A helical minibinder against a PAS domain-containing protein

The target is a PAS domain-containing protein from Hwanghaeella grinnelliae, possibly just one domain of it. Its site combines helices, strands and loops into a hydrophobic patch bordered by charged residues.

Target sequence: MEHTGHDGFARPADEILPPGTDARLLVFFDAWRSARSGAAVPTKRDFDPFQMPALLRFTWLYRDDPVAGDFVCLLAGEEVNRAWGHPIKDKTLRQVVGDEDYPVVQARWRKIIDTPLVQYGAKQEKLSSQDLWRAERLLMPLASADGRIDHVIGVSLYRLAGSEQKRMALFEEDIVQIPCAEI

Starting binder, 66 residues: MPEYDYWGILQELLDGMQSALKLIRANGLGPEEQARLFAAVDAFFDRRFEEVHELRRAERARADRD

Here is the predicted structure of the unmutated complex.
Amino acid sequence: MEHTGHDGFARPADEILPPGTDARLLVFFDAWRSARSGAAVPTKRDFDPFQMPALLRFTWLYRDDPVAGDFVCLLAGEEVNRAWGHPIKDKTLRQVVGDEDYPVVQARWRKIIDTPLVQYGAKQEKLSSQDLWRAERLLMPLASADGRIDHVIGVSLYRLAGSEQKRMALFEEDIVQIPCAEI
Amino acid sequence: MPEYDYWGILQELLDGMQSALKLIRANGLGPEEQARLFAAVDAFFDRRFEEVHELRRAERARADRD
């Protein structure tokens, strides 16, 4: 699916997100920014998760939970669970990504809700003890009803790594962060 | 009736799909039979996601006319 900017946006999604972004993620991004209604970040209530029903098995949502002192997964599609090798609903971000990766991931997610910004990345990851996966991810903030930006919604598209992809898998994560004010 | 809780609907559909797939894995079926049931569950829930999308589109179309 291709966006040309005729739907009222100054910049098409394919000029904001990197070249090569999966077309389904471009549509998901447009659904998110359409829900903003003039604010920098849409509320969870105003964002319709069913705009891209084909992506729902790859969708996840976390909330910044002051009681847990961490982000907590509120929901995850079954392809997300399969890639991690277990259900992730109700787990903290630390429990999902592990202690080794947590500091970097948590810091990035803090920037997503604090700036706020949209994050895109594609990297091979070891999501289960036996499998390498290529994960293409789009992460976007959502606000609660009281206006606090305290949710991260994401879509993770997974593919098993091939032999050439395995050689690429161990390099630095390549992410793009785009302030919501520039969208 | 109040506005539907679409996030709650999504959560219940995803929970239901997970439960169905977990049950199928636990039943000790042969691999061909298990694969058929996984495909059926996938198709069932994908259809449910599309139906909710269609309901949302119809709601918005009616609201735009009013």

The binder meets the target with two helices. The first lies across target P49, F50, L56 and L75 and reaches E78 and K89, while the second runs past target D48, F50, P53 and R57. All structures and outcomes here are model predictions, and none has been measured. Each mutant is made from, and compared with, the best design so far, called the parent.

W7E ranks far lower than the starting design. Binder W7, in the first helix, nestles among target K44, F47, P49, L61, L75 and I153 and hydrogen bonds to the backbone of K44 and F47. With glutamate, the model cannot place the binder reliably. The likely reason is that a small, charged side chain neither fills this greasy pocket nor tolerates burial.

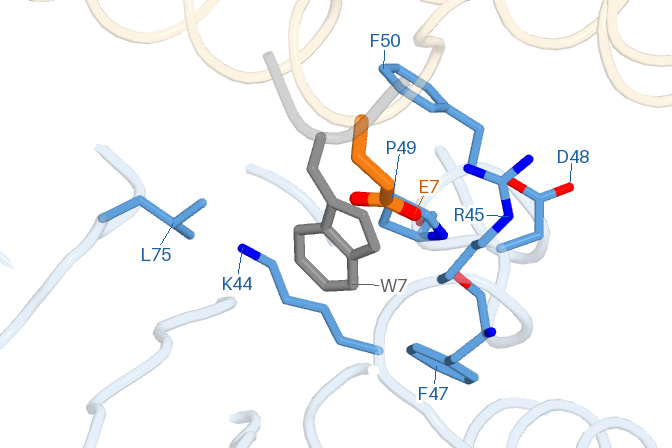
W7E overlaid on the parent's pose near target K44, F47, P49 and L75, with the old side chain gray, the new one orange and target residues blue. Here and below, any dashes link polar atoms that lie close in one sampled model; the text follows the consensus of the predictions, so the two can differ.

L21Y with R60F leaves the ranking about level. In the first helix, tyrosine keeps the leucine's contact with target E78 and adds a hydrogen bond to R82. In the second, phenylalanine gives up the arginine's salt bridge to target D48. These changes may cancel or may both be minor, and neither is kept.

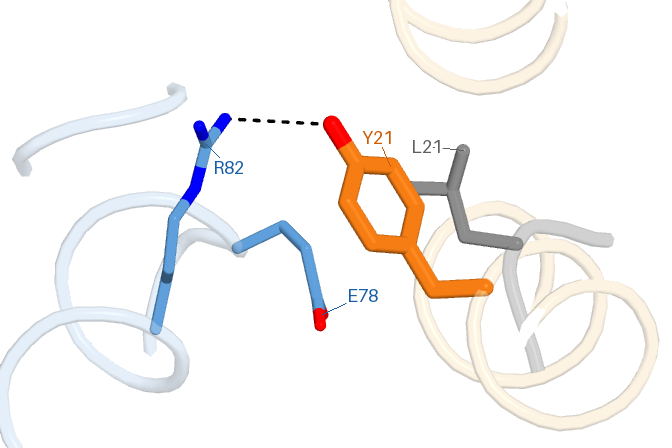
L21Y with target E78 and R82.

M17K is a better predicted binder and becomes the parent. The methionine, in the first helix, rested against target R57. Lysine lies along target E78 and forms a salt bridge with it, which seems to outweigh having the positive R57 nearby. Binder Q18 also gains a hydrogen bond to target N81, although binder R25 loses its own bridge to E78.

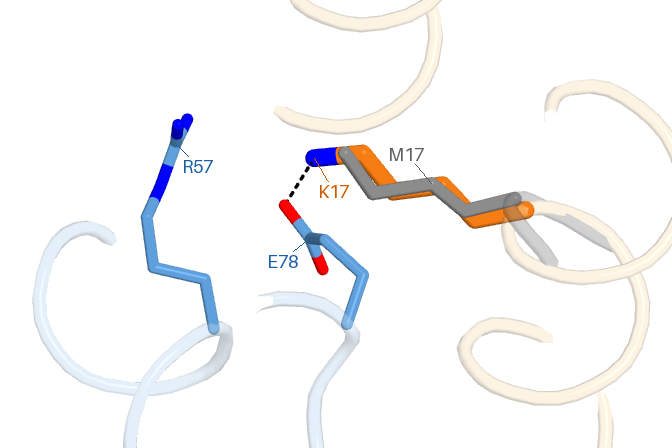
M17K with target R57 and E78.

Q11R with A63R is superior by the score, and both substitutions are carried forward. Binder Q11, in the first helix, touched only target K89. Arginine stays beside that like charge but also reaches L75, hydrogen bonds to the L74 backbone and pairs with D90. Binder R63, late in the second helix, merely comes near the positive target R45, where alanine made no lasting contact. The contacts point to R11, but the pair cannot settle the credit.

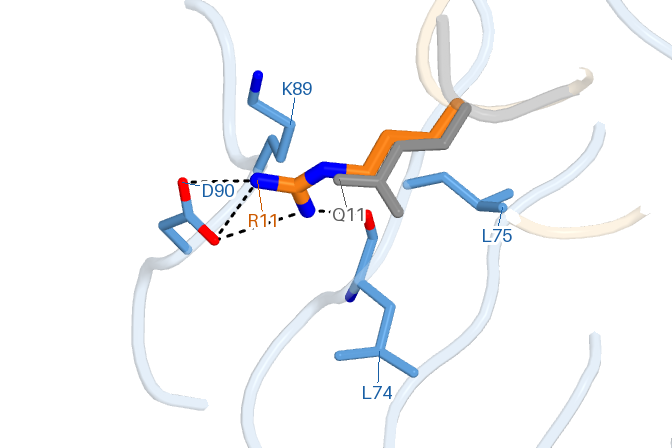
Q11R with target L74, L75, K89 and D90.

V52Q has a large negative predicted effect. Binder V52, in the second helix, sits against target F50, and glutamine holds no contact there. The binder shifts, bringing its Y6 onto target D48, P49 and F50 and drawing its K17 off E78. A compact hydrophobic side chain appears necessary to seat the binder around F50.

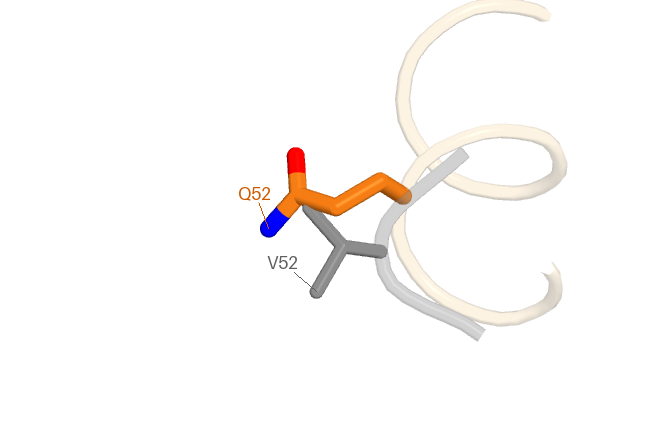
V52Q, with the old binder overlaid on the new pose and no target residue close enough to draw.

E50S with R60H makes no appreciable difference to the score, so the parent stays. Serine only grazes target P53, where the glutamate made fuller contact, and histidine drops the salt bridge that binder R60 now makes with target D46. Both second-helix contacts look dispensable.

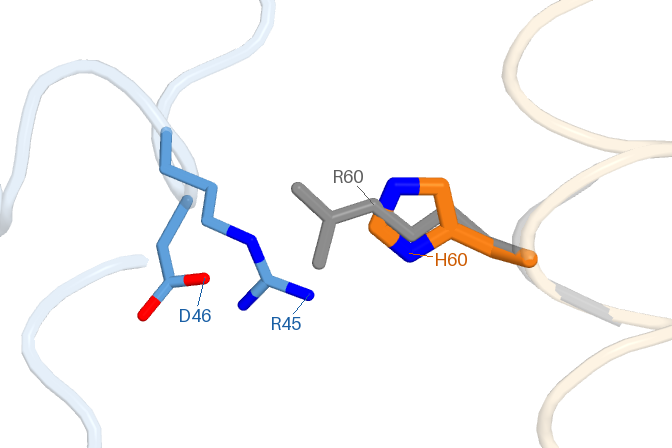
R60H with target R45 and D46.

V52K with R56K is far less likely to bind, by the model, which finds no dependable placement for it. In the parent, binder V52 touches target F50, while binder R56 pairs with target D48 and hydrogen bonds to the backbone of R45 and D46. Lysine keeps the charge at 56 but offers fewer hydrogen bonds. Given V52Q, the charge at 52 is a strong suspect, though the two effects are not separated.

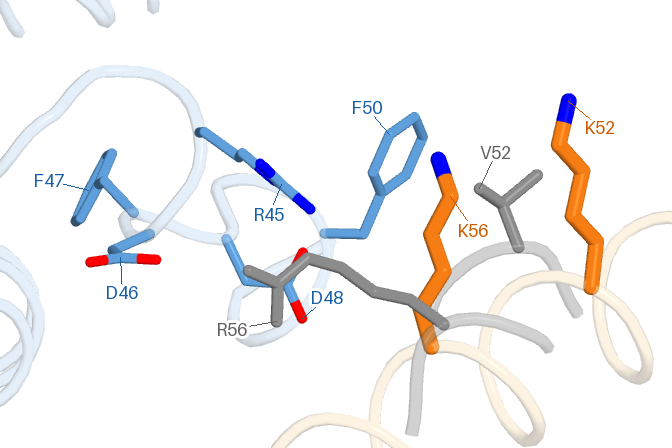
V52K and R56K overlaid on the parent's pose near target R45, D46, D48 and F50.

K17Y with H53K is inferior by the score. Tyrosine touches target R57 and E78 but cannot form the lysine's salt bridge. Binder H53, in the second helix, hydrogen bonded to target D48 and lay against F50 and Q51, whereas its replacement touches only P53. Binder R11 also slips off target L74 and L75. Either substitution could be responsible.

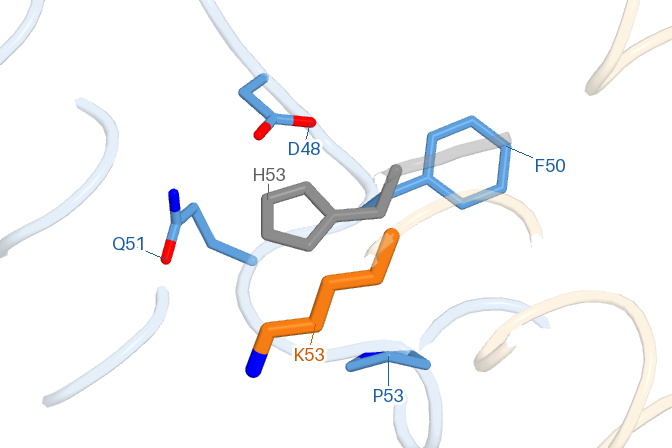
H53K with target D48, F50, Q51 and P53.

E3L with L10Q gives a much poorer predicted binder. Binder E3, in the opening loop, had a salt bridge to target R45 that leucine cannot replace. Binder L10 lay in the hydrophobic patch on target P49, F50, L56 and L75, and glutamine keeps these neighbors except P49. Putting a polar amide in so oily a spot is plausibly costly, but the lost bridge may contribute too.

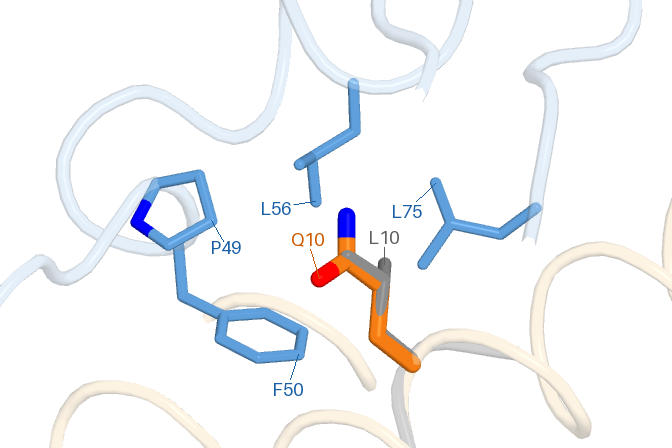
L10Q with target P49, F50, L56 and L75.

R11E ranks lower. Glutamate turns the like-charge encounter with target K89 into a salt bridge, yet abandons the L74 backbone, L75 and D90. Arginine's reach and hydrogen bonding apparently count for more here than complementing the neighboring lysine.

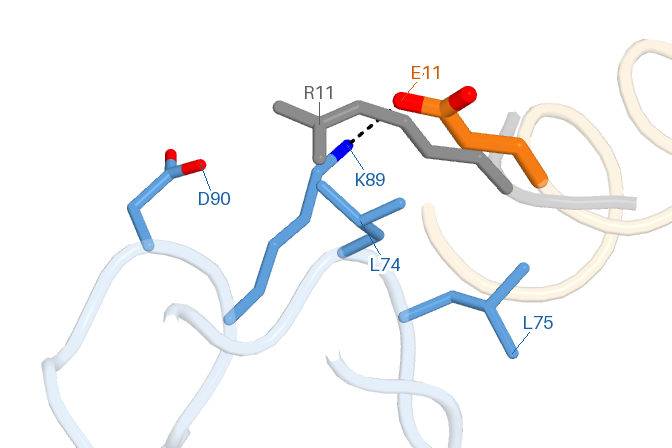
R11E with target L74, L75, K89 and D90.

D46L with F49Y has a positive predicted effect, and this mutant becomes the parent. Binder position 46, in the second helix, trades a salt bridge with target R57 for nonpolar contact with P53. A turn away, tyrosine keeps the phenylalanine's contacts with target F50, P53 and L56, and binder L13 settles back onto F50. Better coverage of the hydrophobic patch may explain the gain, though neither substitution is tested alone.

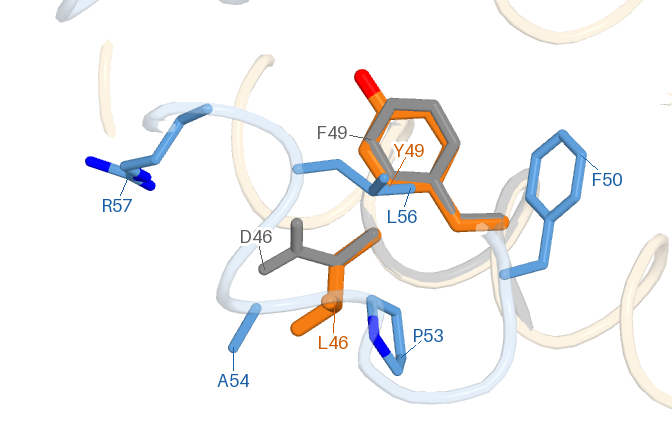
D46L and F49Y with target F50, P53, L56 and R57.

N27A with V52Q is far inferior by the score. Binder position 27, in the first helix, has no lasting target contact with either side chain. Glutamine at 52 again lets go of target F50, and the binder shifts much as before, with its K17 leaving target E78. V52Q is probably enough to account for this.

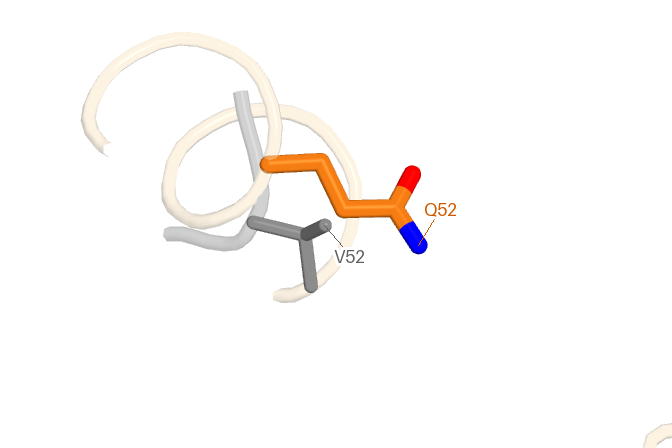
V52Q in the N27A mutant, with the old binder overlaid on the new pose and no target residue within drawing range.

M1V with R56Y ranks about even with the parent and is not kept. The binder's first residue stays clear of the target either way. Tyrosine at 56 loses the salt bridge to target D48 but still lies against it and hydrogen bonds to the backbone of R45 and D46. Binder R63 gains a bridge to target D46, which might compensate.

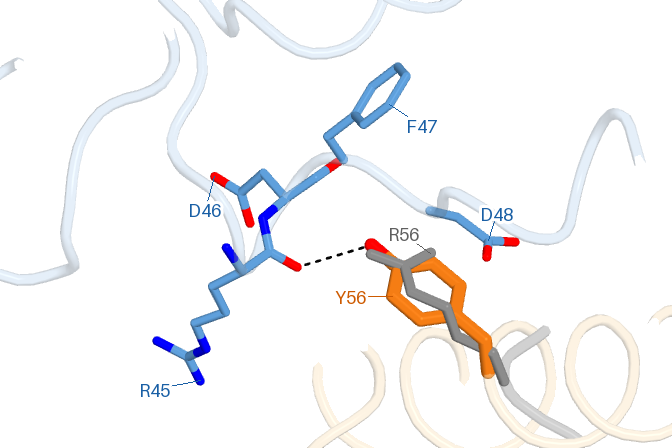
R56Y in the M1V mutant, with target R45, D46, F47 and D48.

V52Q alone, on the current parent, ranks far lower. With the valine gone from beside target F50, the model reaches no convincing complex. Carrying L46 and Y49 evidently does not make the binder tolerant of this substitution.

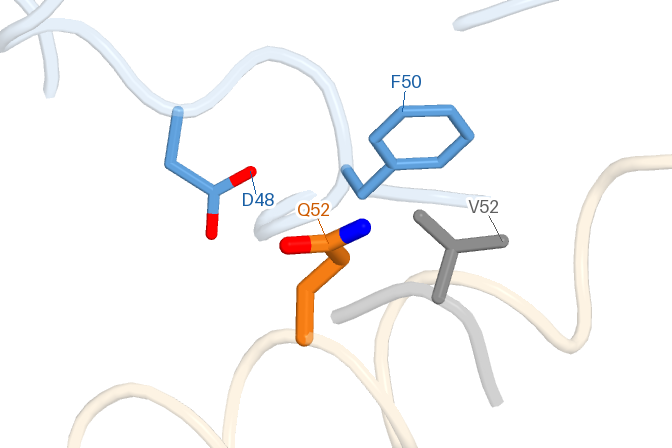
V52Q overlaid on the parent's pose near target D48 and F50.

R56Y alone has essentially no predicted effect, and arginine stays. Tyrosine again preserves the hydrogen bonds to the target R45 and D46 backbone and the packing against D48, this time with no new bridge from binder R63. The charge at 56 therefore seems optional, provided the side chain can make those other contacts.

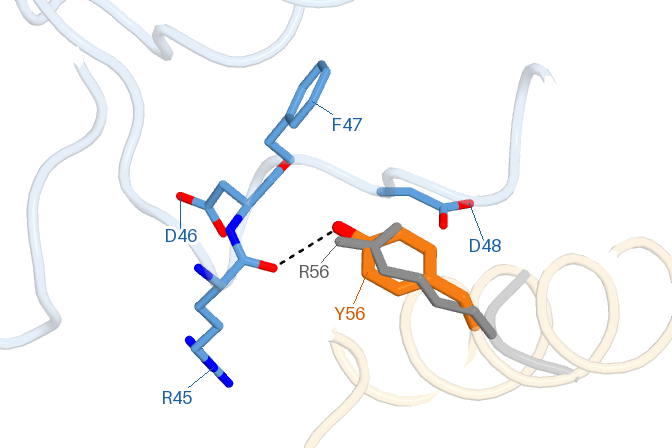
R56Y with target R45, D46, F47 and D48.

I9V with V52Q is much less likely to bind, by the model. Binder I9, in the first helix, only brushes target F50, while V52 sits against it. The mutant has no trustworthy pose to inspect. Since V52Q does this on its own, little can be learned about I9V.

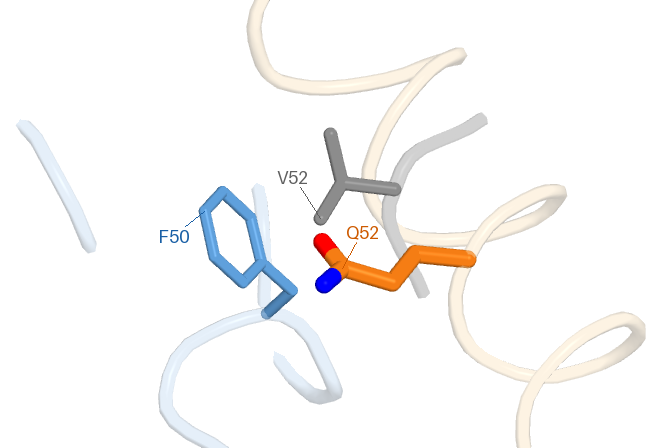
V52Q in the I9V mutant, overlaid on the parent's pose near target F50.

D15E with Y49T is a poorer predicted binder. At binder position 15, in the first helix, glutamate still touches target K89 but loses the aspartate's salt bridge. Threonine at 49 keeps target F50 and L56 but no longer reaches P53. Binder R11 also loses its bonds to the target L74 backbone and D90. Weaker packing and a disturbed polar network may both contribute.

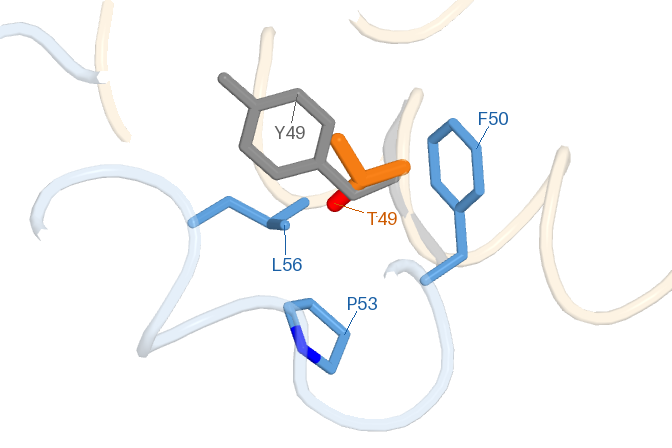
Y49T with target F50, P53 and L56.

The best design overall is the parent carrying Q11R, M17K, D46L, F49Y and A63R. It ranks far higher than the start, and its interface is predicted with confidence.

Final binder: MPEYDYWGILRELLDGKQSALKLIRANGLGPEEQARLFAAVDAFFLRRYEEVHELRRAERARRDRD

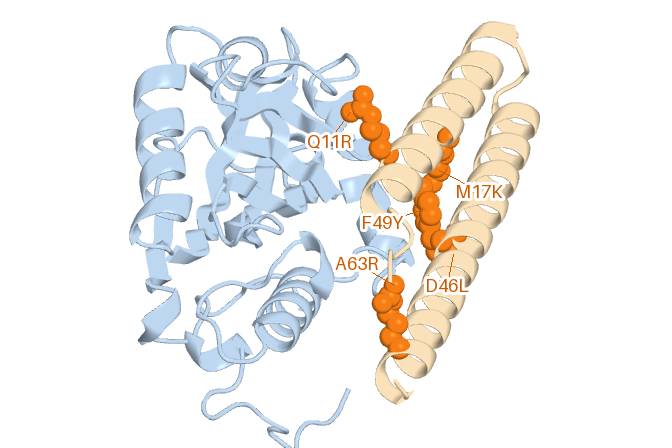
The final complex, with the target pale blue, the binder pale orange and side chains that differ from the start as orange spheres.

The predictions favor a binder that covers this target's hydrophobic patch closely. The clearest needs are a large aromatic, tryptophan here, at binder position 7 for the pocket around target F47 and P49, and a compact hydrophobe such as valine at 52 against target F50. With less certainty, because the substitutions came in pairs, they favor leucine at 10, an aromatic at 49 and leucine at 46, together covering target P49, F50, P53, L56 and L75.

Around that core, the model prefers lysine at binder position 17 for target E78, and arginine at 11 for target D90 and the L74 backbone. Position 56 accepts arginine or tyrosine, each long enough to hydrogen bond to the target backbone at R45 and D46. Binder E3, D15 and H53 are prudent to keep, though none is tested alone, while 21, 50 and 60 appear tolerant. The things to avoid are polar or charged side chains at 7, 52 and probably 10, and an acid at 11, whose salt bridge to target K89 comes at the cost of arginine's wider contacts.